Swaps in an antibody against a nitrite reductase subunit

The target is the assimilatory nitrite reductase [NAD(P)H] small subunit from Planctomycetia.

Target sequence: MGEWRYLCRVDEVPEGRGRTVDAAGARLAVVRDGEIVAVFFDRCPHAGGSLGSGWIEEGELLCPLHRWRFRLRDGRCTTMPGSSANLVESRVEGGEVWGRIGEG

Starting antibody Fv, numbered sequentially along each chain: VH: QVQLPESGPRLVKPSETLSLTCSVSGESISNKYVSWTWIRQHPGKGLEWIGNIYFDGITFYSPSLKTRLTISIDTSKNQFYLRLNSATAADTAVYYCARNGAEKGDNGYIDLGVDVWGQGTTVTVSS VL: DIVMTQSPLSLPVTPGEPASISCRSSQSRRSKYPSRFFDWYLQKPGQSPQLLIYLISKRASGVPDRFSGSGSGTYFTLKISRVEAEDVGVYYCMQGTSTTDTFGQGTKVEIK

In silico complex, binder last:
């Protein structure tokens, strides 16, 4: 559902942290933990914190507003089970991060 | 301006419950961006974080106090509360209520640290 | 969880000279990245604490630019480029994780 869009280069994302990217009318968070790259819609589901302004704590993405943590694999919140961040299908090719984004 | 007066009994007997109220003025306690925080300072000692509460009732507690600690919120009174059960002399301290603020950055709100503090109230736990 | 070790615990200063306070965090060994929730607070004599620095290096509103914060890994520093008499008091570092906040022991800054 949606089209593949270039987001940023891997080396533009600080190790263990995130970066925000605007693409296809959406604001996205690109985060990196070593070889793992994950992409989310930027808005934290709790109160709208910026996930791309967050960092990795114990292998999970920490929202910098209220410190909720989300799994990189599936976006599920470990702080408040039953909640999730909006994970975006992504891939890394040639040092470039791509995300699959619907029409926006 | 935001003000955070603390109130409650200043003397508590050992084994009883220490209870304090923070009355928030100048801002709605339902502000979804901030958290409401209790911090204490023992006589002649440094600061100790107790815990916090968010607009939706979610709390985080200091591990050393967690088994005795309840923080709650009443949005209709614009107040939040501290209850610490089974008080001992080690709970004698100045208690601050505080706001952990938030600032709007380019990409959304972020945690700003504890930017508003009450004046503090001394609670003594003694027979 | 976290132990915050401030150094020095007492810092006599001369107005006009620089001062530096450090803080070392024992942050969880399972976390390979430092928490960026790192603040500095000043408690002036007879007053409630006040926020100086948040997110390691950002100055809070109204804080003079002679105060700066930095940090890397588990080691963090507050610097005052030129101490003024109004800067006396107790300085606290604080680091937060997803679940807890922890203060250092405090550094008492006073005029010698």
């Amino acid at each position: 559902m949606g089209e593949w869009r270039y987001l940023c280069r891997v080396d533009e994302v600080p190790e263990g942290r995130g970066r925000t990217v605007d693409a296809a009318g959406a604001r996205l968070a690109v985060v990196r933990d070593g070889e793992i790259v994950a992409v989310f819609f930027d808005r934290c589901p709790h109160a709208g914190g910026s996930l791309g302004s967050g960092w990795i704590e114990e292998g999970e993405l920490l929202c910098p507003l209220h410190r909720w943590r989300f799994r990189l694999r599936d976006g599920r919140c470990t702080t408040m089970p039953g909640s999730s961040a909006n994970l975006v299908e992504s891939r890394v090719e040639g040092g470039e991060v791509w995300g699959r984004i619907g029409e926006g | 301006q935001v003000q955070l007066p603390e109130s409650g009994p200043r003397l508590v007997k050992p084994s009883e419950t220490l209870s304090l109220t923070c009355s928030v003025s100048g801002e709605s306690i339902s502000n979804k961006y901030v958290s409401w925080t209790w911090i204490r300072q023992h006589p002649g000692k440094g600061l100790e974080w107790i815990g916090n509460i968010y607009f939706d009732g979610i709390t985080f507690y200091s591990p050393s106090l967690k088994t005795r600690l309840t923080i709650s919120i009443d949005t209709s009174k614009n107040q939040f509360y501290l209850r610490l059960n089974s008080a001992t002399a080690a709970d004698t301290a100045v208690y601050y209520c505080a706001r952990n603020g938030a600032e709007k950055g380019d990409n959304g709100y972020i945690d700003l640290g504890v930017d508003v503090w009450g004046q503090g109230t001394t609670v003594t736990v003694s027979s | 969880d976290i132990v915050m070790t401030q150094s020095p615990l007492s810092l006599p200063v001369t107005p006009g000279e620089p001062a530096s306070i450090s803080c070392r965090s024992s942050q969880s060994r399972r976390s390979k990245y430092p928490s960026r929730f790192f603040d500095w607070y000043l408690q002036k004599p007879g007053q409630s604490p006040q926020l100086l620095i948040y997110l390691i290096s950002k100055r809070a509103s109204g804080v003079p630019d002679r105060f700066s914060g930095s940090g890397s890994g588990t080691y963090f520093t507050l610097k005052i480029s030129r101490v003024e008499a109004e800067d006396v008091g107790v300085y606290y570092c604080m680091q937060g994780t997803s679940t807890t906040d922890t203060f250092g022991q405090g550094t008492k800054v006073e005029i010698k």

All structures and binding outcomes here are computed predictions, not laboratory measurements.

1. Heavy D106E, in CDR-H3, is neither favored nor disfavored by the calculation, so the starting design remains the running best. Asp106 only grazes target Arg27, and the longer Glu, with the same negative charge, does no more.

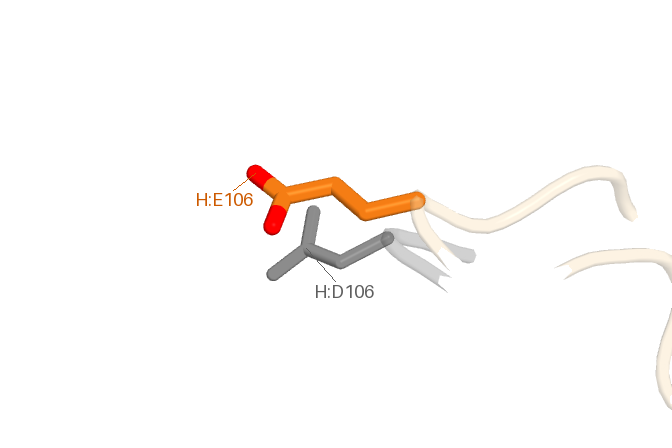
Heavy D106E, with the old side chain gray and the new one orange; target residues, blue in close-ups, are too distant to be drawn here. Dashes in these pictures mark polar contacts in a single prediction; the discussion ignores those that don't recur across predictions.

2. Heavy Y109W + light Y33V is disfavored and set aside. In CDR-H3, Trp109 rests against target Leu65 just as Tyr did. In CDR-L1, Tyr33 hydrogen-bonds to target Glu15, Asp33 and the Gly34 backbone, whereas the small, nonpolar Val lies against target Arg17 and Trp55 instead. Hydrogen bonds to target His66 and Glu57 disappear elsewhere. The light swap seems the likelier cause, though it is not tested alone.

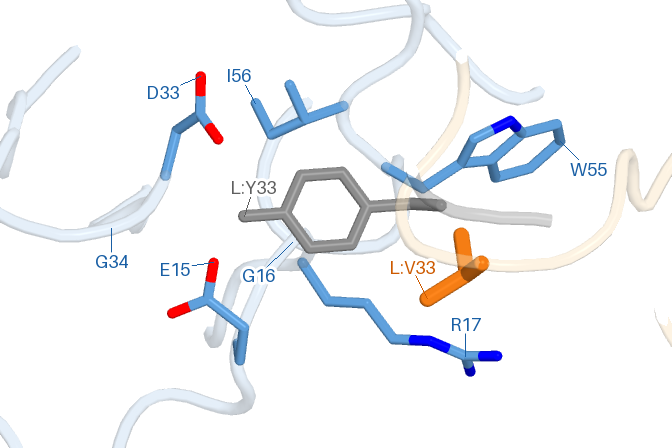
Light Y33V, with target residues including Glu15, Arg17, Asp33 and Trp55.

3. The calculation favors heavy D111G, in CDR-H3, and this candidate becomes the running best. Gly gives up a salt bridge to target Arg67 and contact with Leu65, but keeps the backbone hydrogen bond to target Pro64. Meanwhile, heavy Tyr33, Tyr54 and Phe60 gain packing against target Leu65, His46 and Met80, respectively, although a few other contacts lapse. Removing the side chain may let these rings settle closer, outweighing the lost charge pair.

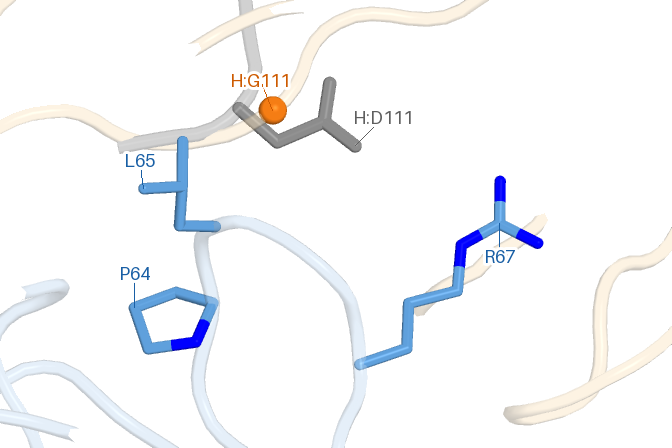
Heavy D111G, with target Pro64, Leu65 and Arg67.

4. Light D101S, in CDR-L3, leaves the prediction about level and is not kept. Asp101 forms a salt bridge with target Arg67, which the neutral Ser hardly reaches. That bridge apparently adds little, perhaps because pairing charges also means stripping water from them.

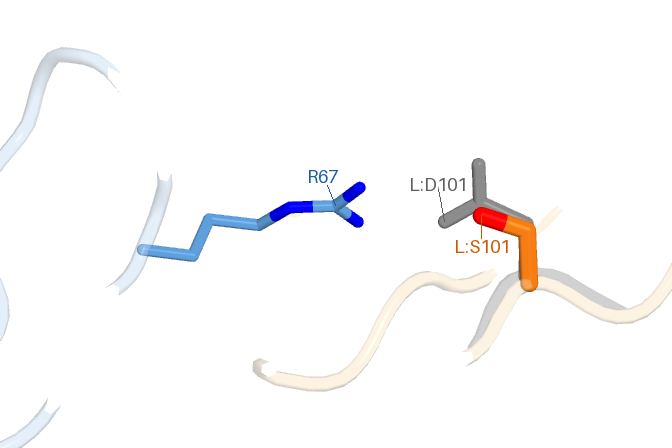
Light D101S, with target Arg67.

5. Light R29W, in CDR-L1, is strongly disfavored and dropped. Neither residue has a lasting contact with the target, though heavy Tyr33 loses its packing against target Leu65. The contacts do not explain so large an effect; altered loop shape or charge is one possibility.

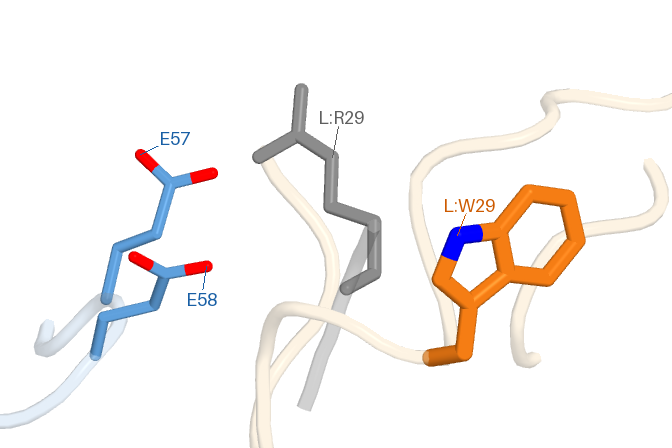
Light R29W, with target Glu57 and Glu58.

6. Heavy D56E + heavy N107Y is favored by the calculation, and both swaps join the running best. In CDR-H2, Glu56 preserves the hydrogen bond to target His46. In CDR-H3, Tyr107 loses the hydrogen bond Asn made to target Thr20 but still lies against that strand residue. A broad ring may cover it better, or the longer acid may reach its partner more easily; the two effects cannot be separated here.

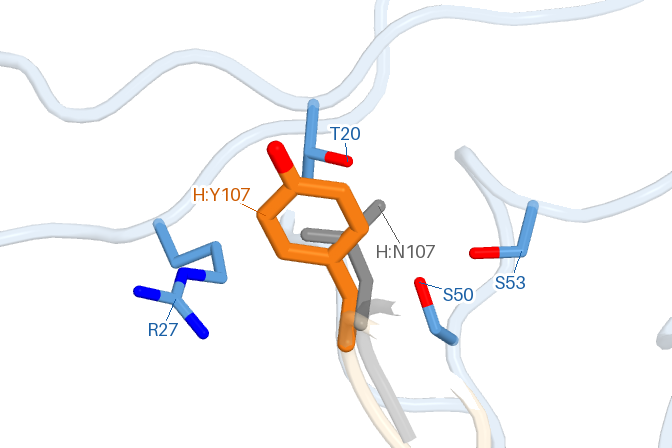
Heavy N107Y, with target Thr20, Arg27, Ser50 and Ser53.

7. With heavy Y33V + light P34N + light D101E, the calculation shows no preference, and the running best stands. In CDR-H1, Val33 retains both the packing against target Leu65 and the backbone hydrogen bond to His66, suggesting that neither needs a ring. Light Asn34, like Pro, only brushes target Glu57, and light Glu101 maintains the salt bridge to target Arg67.

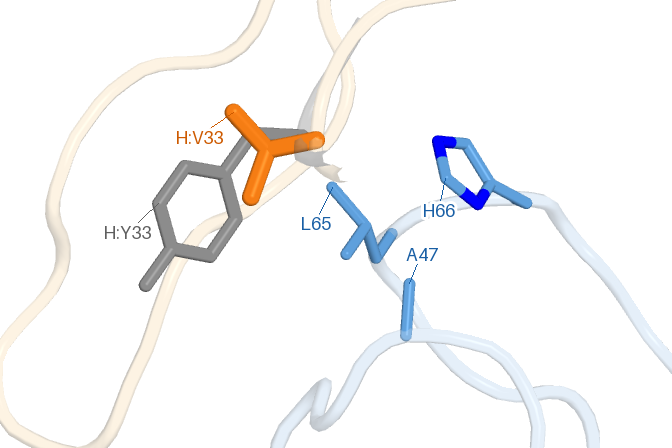
Heavy Y33V, with target Ala47, Leu65 and His66.

8. The calculation disfavors light G96L, in CDR-L3, so the running best is unchanged. Gly scarcely meets target Arg67, while Leu packs against it. The added contact does not explain the setback, but the extra bulk may be hard to accommodate in these surroundings.

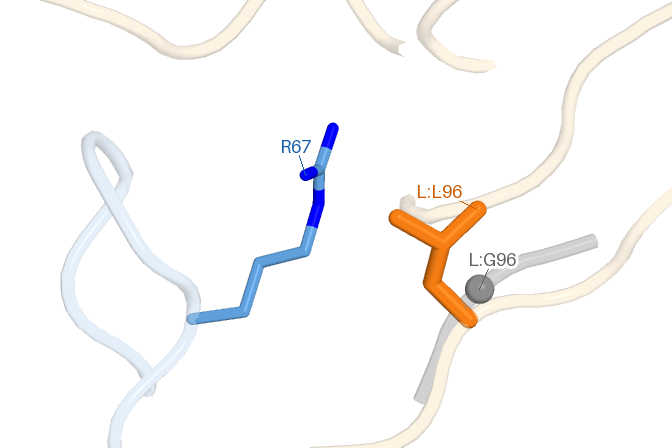
Light G96L, with target Arg67.

9. Heavy Y54R + light Y33F is strongly disfavored and discarded. In CDR-H2, Tyr54 lies against target His46 and His66; Arg keeps His66 and hydrogen-bonds to its backbone, but loses His46. Light Phe33 still covers target Glu15, Gly16 and Ile56, yet without a hydroxyl it cannot hydrogen-bond to target Glu15 or Asp33. Losing either tyrosine could be responsible.

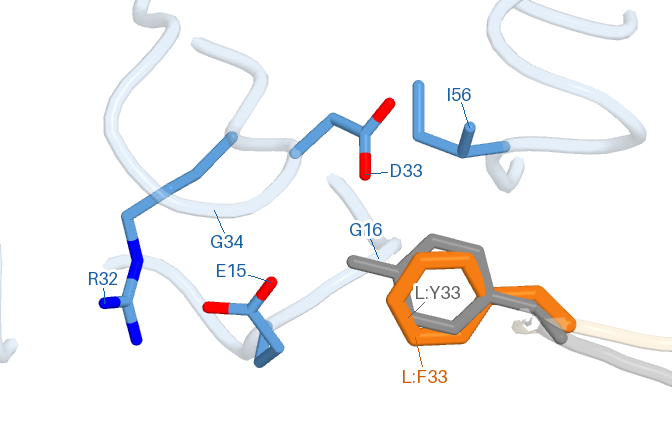
Light Y33F, with target residues including Glu15, Gly16, Asp33 and Ile56.

10. Heavy N100H + light R36V comes out about even, leaving the running best in place. At heavy position 100, in CDR-H3, both residues merely skim target Arg67. In CDR-L1, Val36 keeps contact with target Trp55 and removes a positive charge near target Arg17, but a backbone hydrogen bond to target Glu57 is lost. The relief and the loss may cancel.

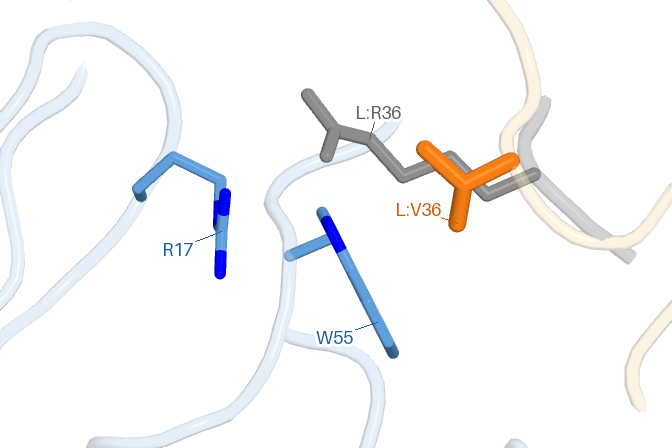
Light R36V, with target Arg17 and Trp55.

11. The calculation is indifferent to light S35A, in CDR-L1, and Ser stays. Ala lacks the hydroxyl that hydrogen-bonds to target Glu57, so that bond appears to contribute little to predicted binding.

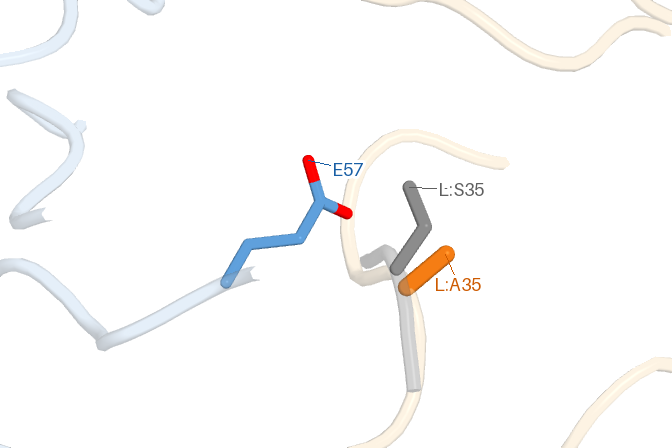
Light S35A, with target Glu57.

12. Heavy N100H + light R36V + light G96L is favored, and all three swaps pass into the running best. The contacts echo those seen before: heavy His100 skims target Arg67, light Leu96 packs against it, and light Val36 rests on target Trp55 without repelling Arg17. Yet G96L alone is disfavored, and the other two together are neutral. The contacts do not show why they cooperate, though one of the accompanying swaps might make room for Leu. A swap's value can depend on the sequence around it.

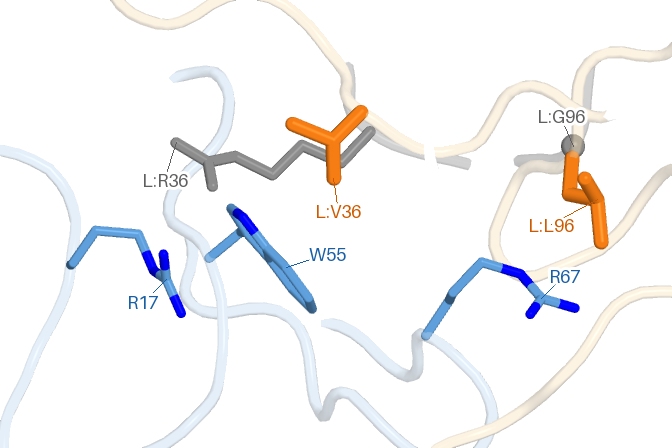
Light R36V + light G96L, with target Arg17, Trp55 and Arg67.

13. Light F37L, in CDR-L1, is strongly disfavored by the calculation and goes no further. Phe37 spans the target strand residues Trp55, Leu62 and Arg67. Leu trades target Leu62 for Pro64, and the antibody shifts position. The heavy chain gains contacts with target Arg27 and Arg67, while heavy Tyr33, Tyr54 and Phe60 lose target Leu65, His46 and Thr79, respectively. The flat ring probably seats the whole interface in a way that a smaller, branched side chain cannot.

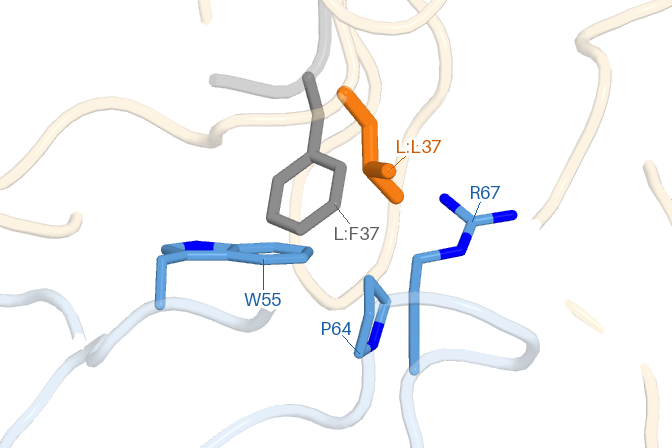
Light F37L, with target Trp55, Pro64 and Arg67, and the earlier binder overlaid on the candidate's pose.

14. The calculation strongly disfavors heavy F55H + heavy D106G, and neither is retained. In CDR-H2, Phe55 lightly touches target His46 and Ala47, while His makes no lasting contact. Heavy position 106 has none before or after. These small differences leave the result unexplained, though a more polar ring or a flexible Gly could disturb its loop.

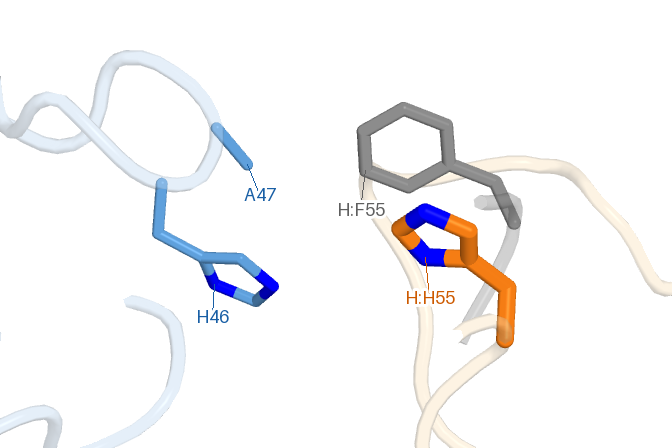
Heavy F55H, with target His46 and Ala47.

15. Heavy Y54R + heavy G111E is disfavored by a wide margin, so the running best holds. Glu111 keeps the backbone bond to target Pro64 and adds a salt bridge to Arg67 and a hydrogen bond to the His66 backbone. However, heavy Arg54 again loses target His46. Despite some new CDR-H3 packing, heavy Phe60 also leaves target Met80, and light Ser98 loses its hydrogen bond to target Thr79. The result fits the earlier preference for Gly over an acid, but Y54R could equally account for it.

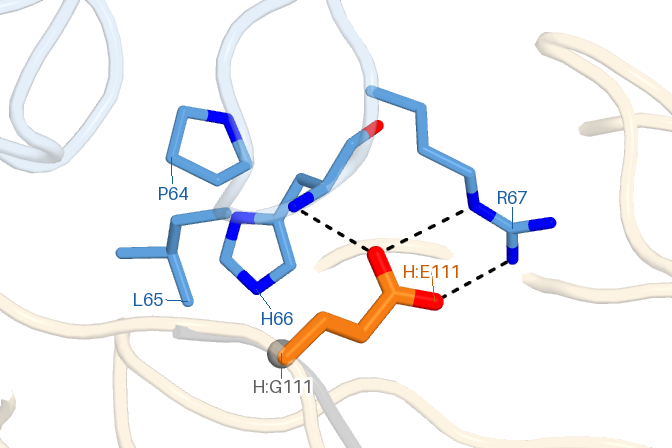
Heavy G111E, with target Pro64, Leu65, His66 and Arg67.

16. Heavy I110Y + light Y33Q + light F37R is strongly disfavored and not adopted. The candidate cannot be placed reliably on the target, so its contacts are unknown. Beforehand, Ile110 in CDR-H3 only grazes target Pro64 and Leu65, whereas light Tyr33 bonds to target Glu15 and Asp33, and light Phe37 covers target Trp55, Leu62 and Arg67. Replacing both rings with flexible polar side chains plausibly removes key supports, though no single swap can be blamed.

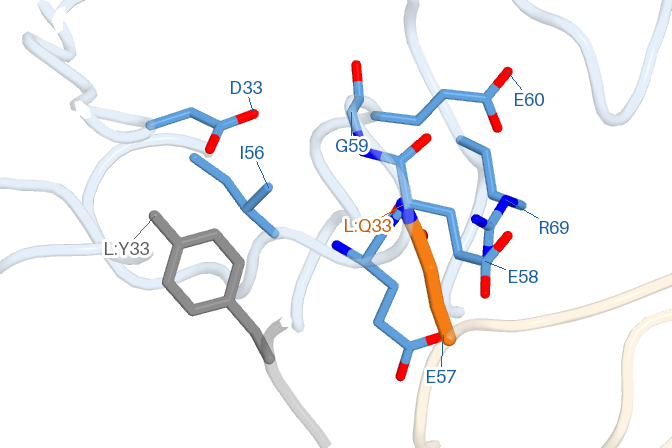
Light Y33Q, overlaid on the earlier design's pose, with target residues including Asp33, Ile56, Glu57 and Arg69.

The best design overall is candidate 12, which the calculation strongly favors over the start. It carries heavy D56E + N100H + N107Y + D111G and light R36V + G96L.

Final sequence: VH: QVQLPESGPRLVKPSETLSLTCSVSGESISNKYVSWTWIRQHPGKGLEWIGNIYFEGITFYSPSLKTRLTISIDTSKNQFYLRLNSATAADTAVYYCARHGAEKGDYGYIGLGVDVWGQGTTVTVSS VL: DIVMTQSPLSLPVTPGEPASISCRSSQSRRSKYPSVFFDWYLQKPGQSPQLLIYLISKRASGVPDRFSGSGSGTYFTLKISRVEAEDVGVYYCMQLTSTTDTFGQGTKVEIK

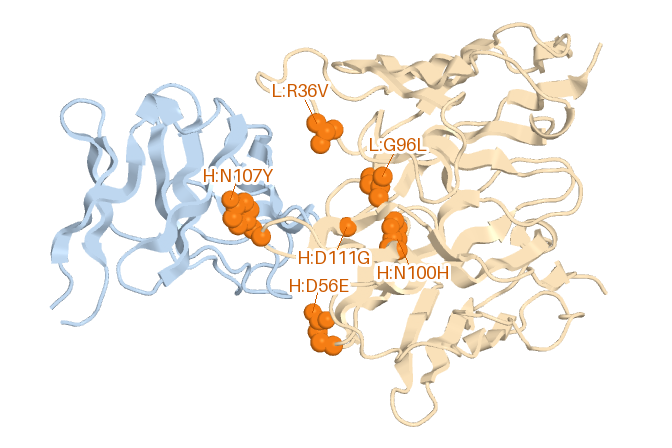
The final complex, with the target pale blue, the binder pale orange and side chains that differ from the start as orange spheres.

On the light chain, the predictions favor aromatic side chains in CDR-L1. The clearest case is Phe37, against target Trp55, Leu62 and Arg67. Light Tyr33 probably matters too, offering its hydroxyl to target Glu15 and Asp33, although it is never changed alone. Nonpolar light Val36 and Leu96, on target Trp55 and Arg67, are favored as a set with heavy His100.

On the heavy chain, they favor Gly111, which binds target Pro64 through the backbone alone, and the pairing of Glu56 at target His46 with Tyr107 at target Thr20. The best design also keeps heavy Tyr54 against target His46 and His66, and hydrophobic heavy Ile58 and Phe60 against target Trp68 and Met80.

The predictions argue against Leu at light 37, Trp at light 29, light G96L on its own, the heavy F55H + D106G pair, and combinations that replace light Tyr33 or put Arg at heavy 54. Salt bridges to target Arg67 bring no evident gain in predicted binding, and this surface seems to reward well-fitted packing more than added charge pairs.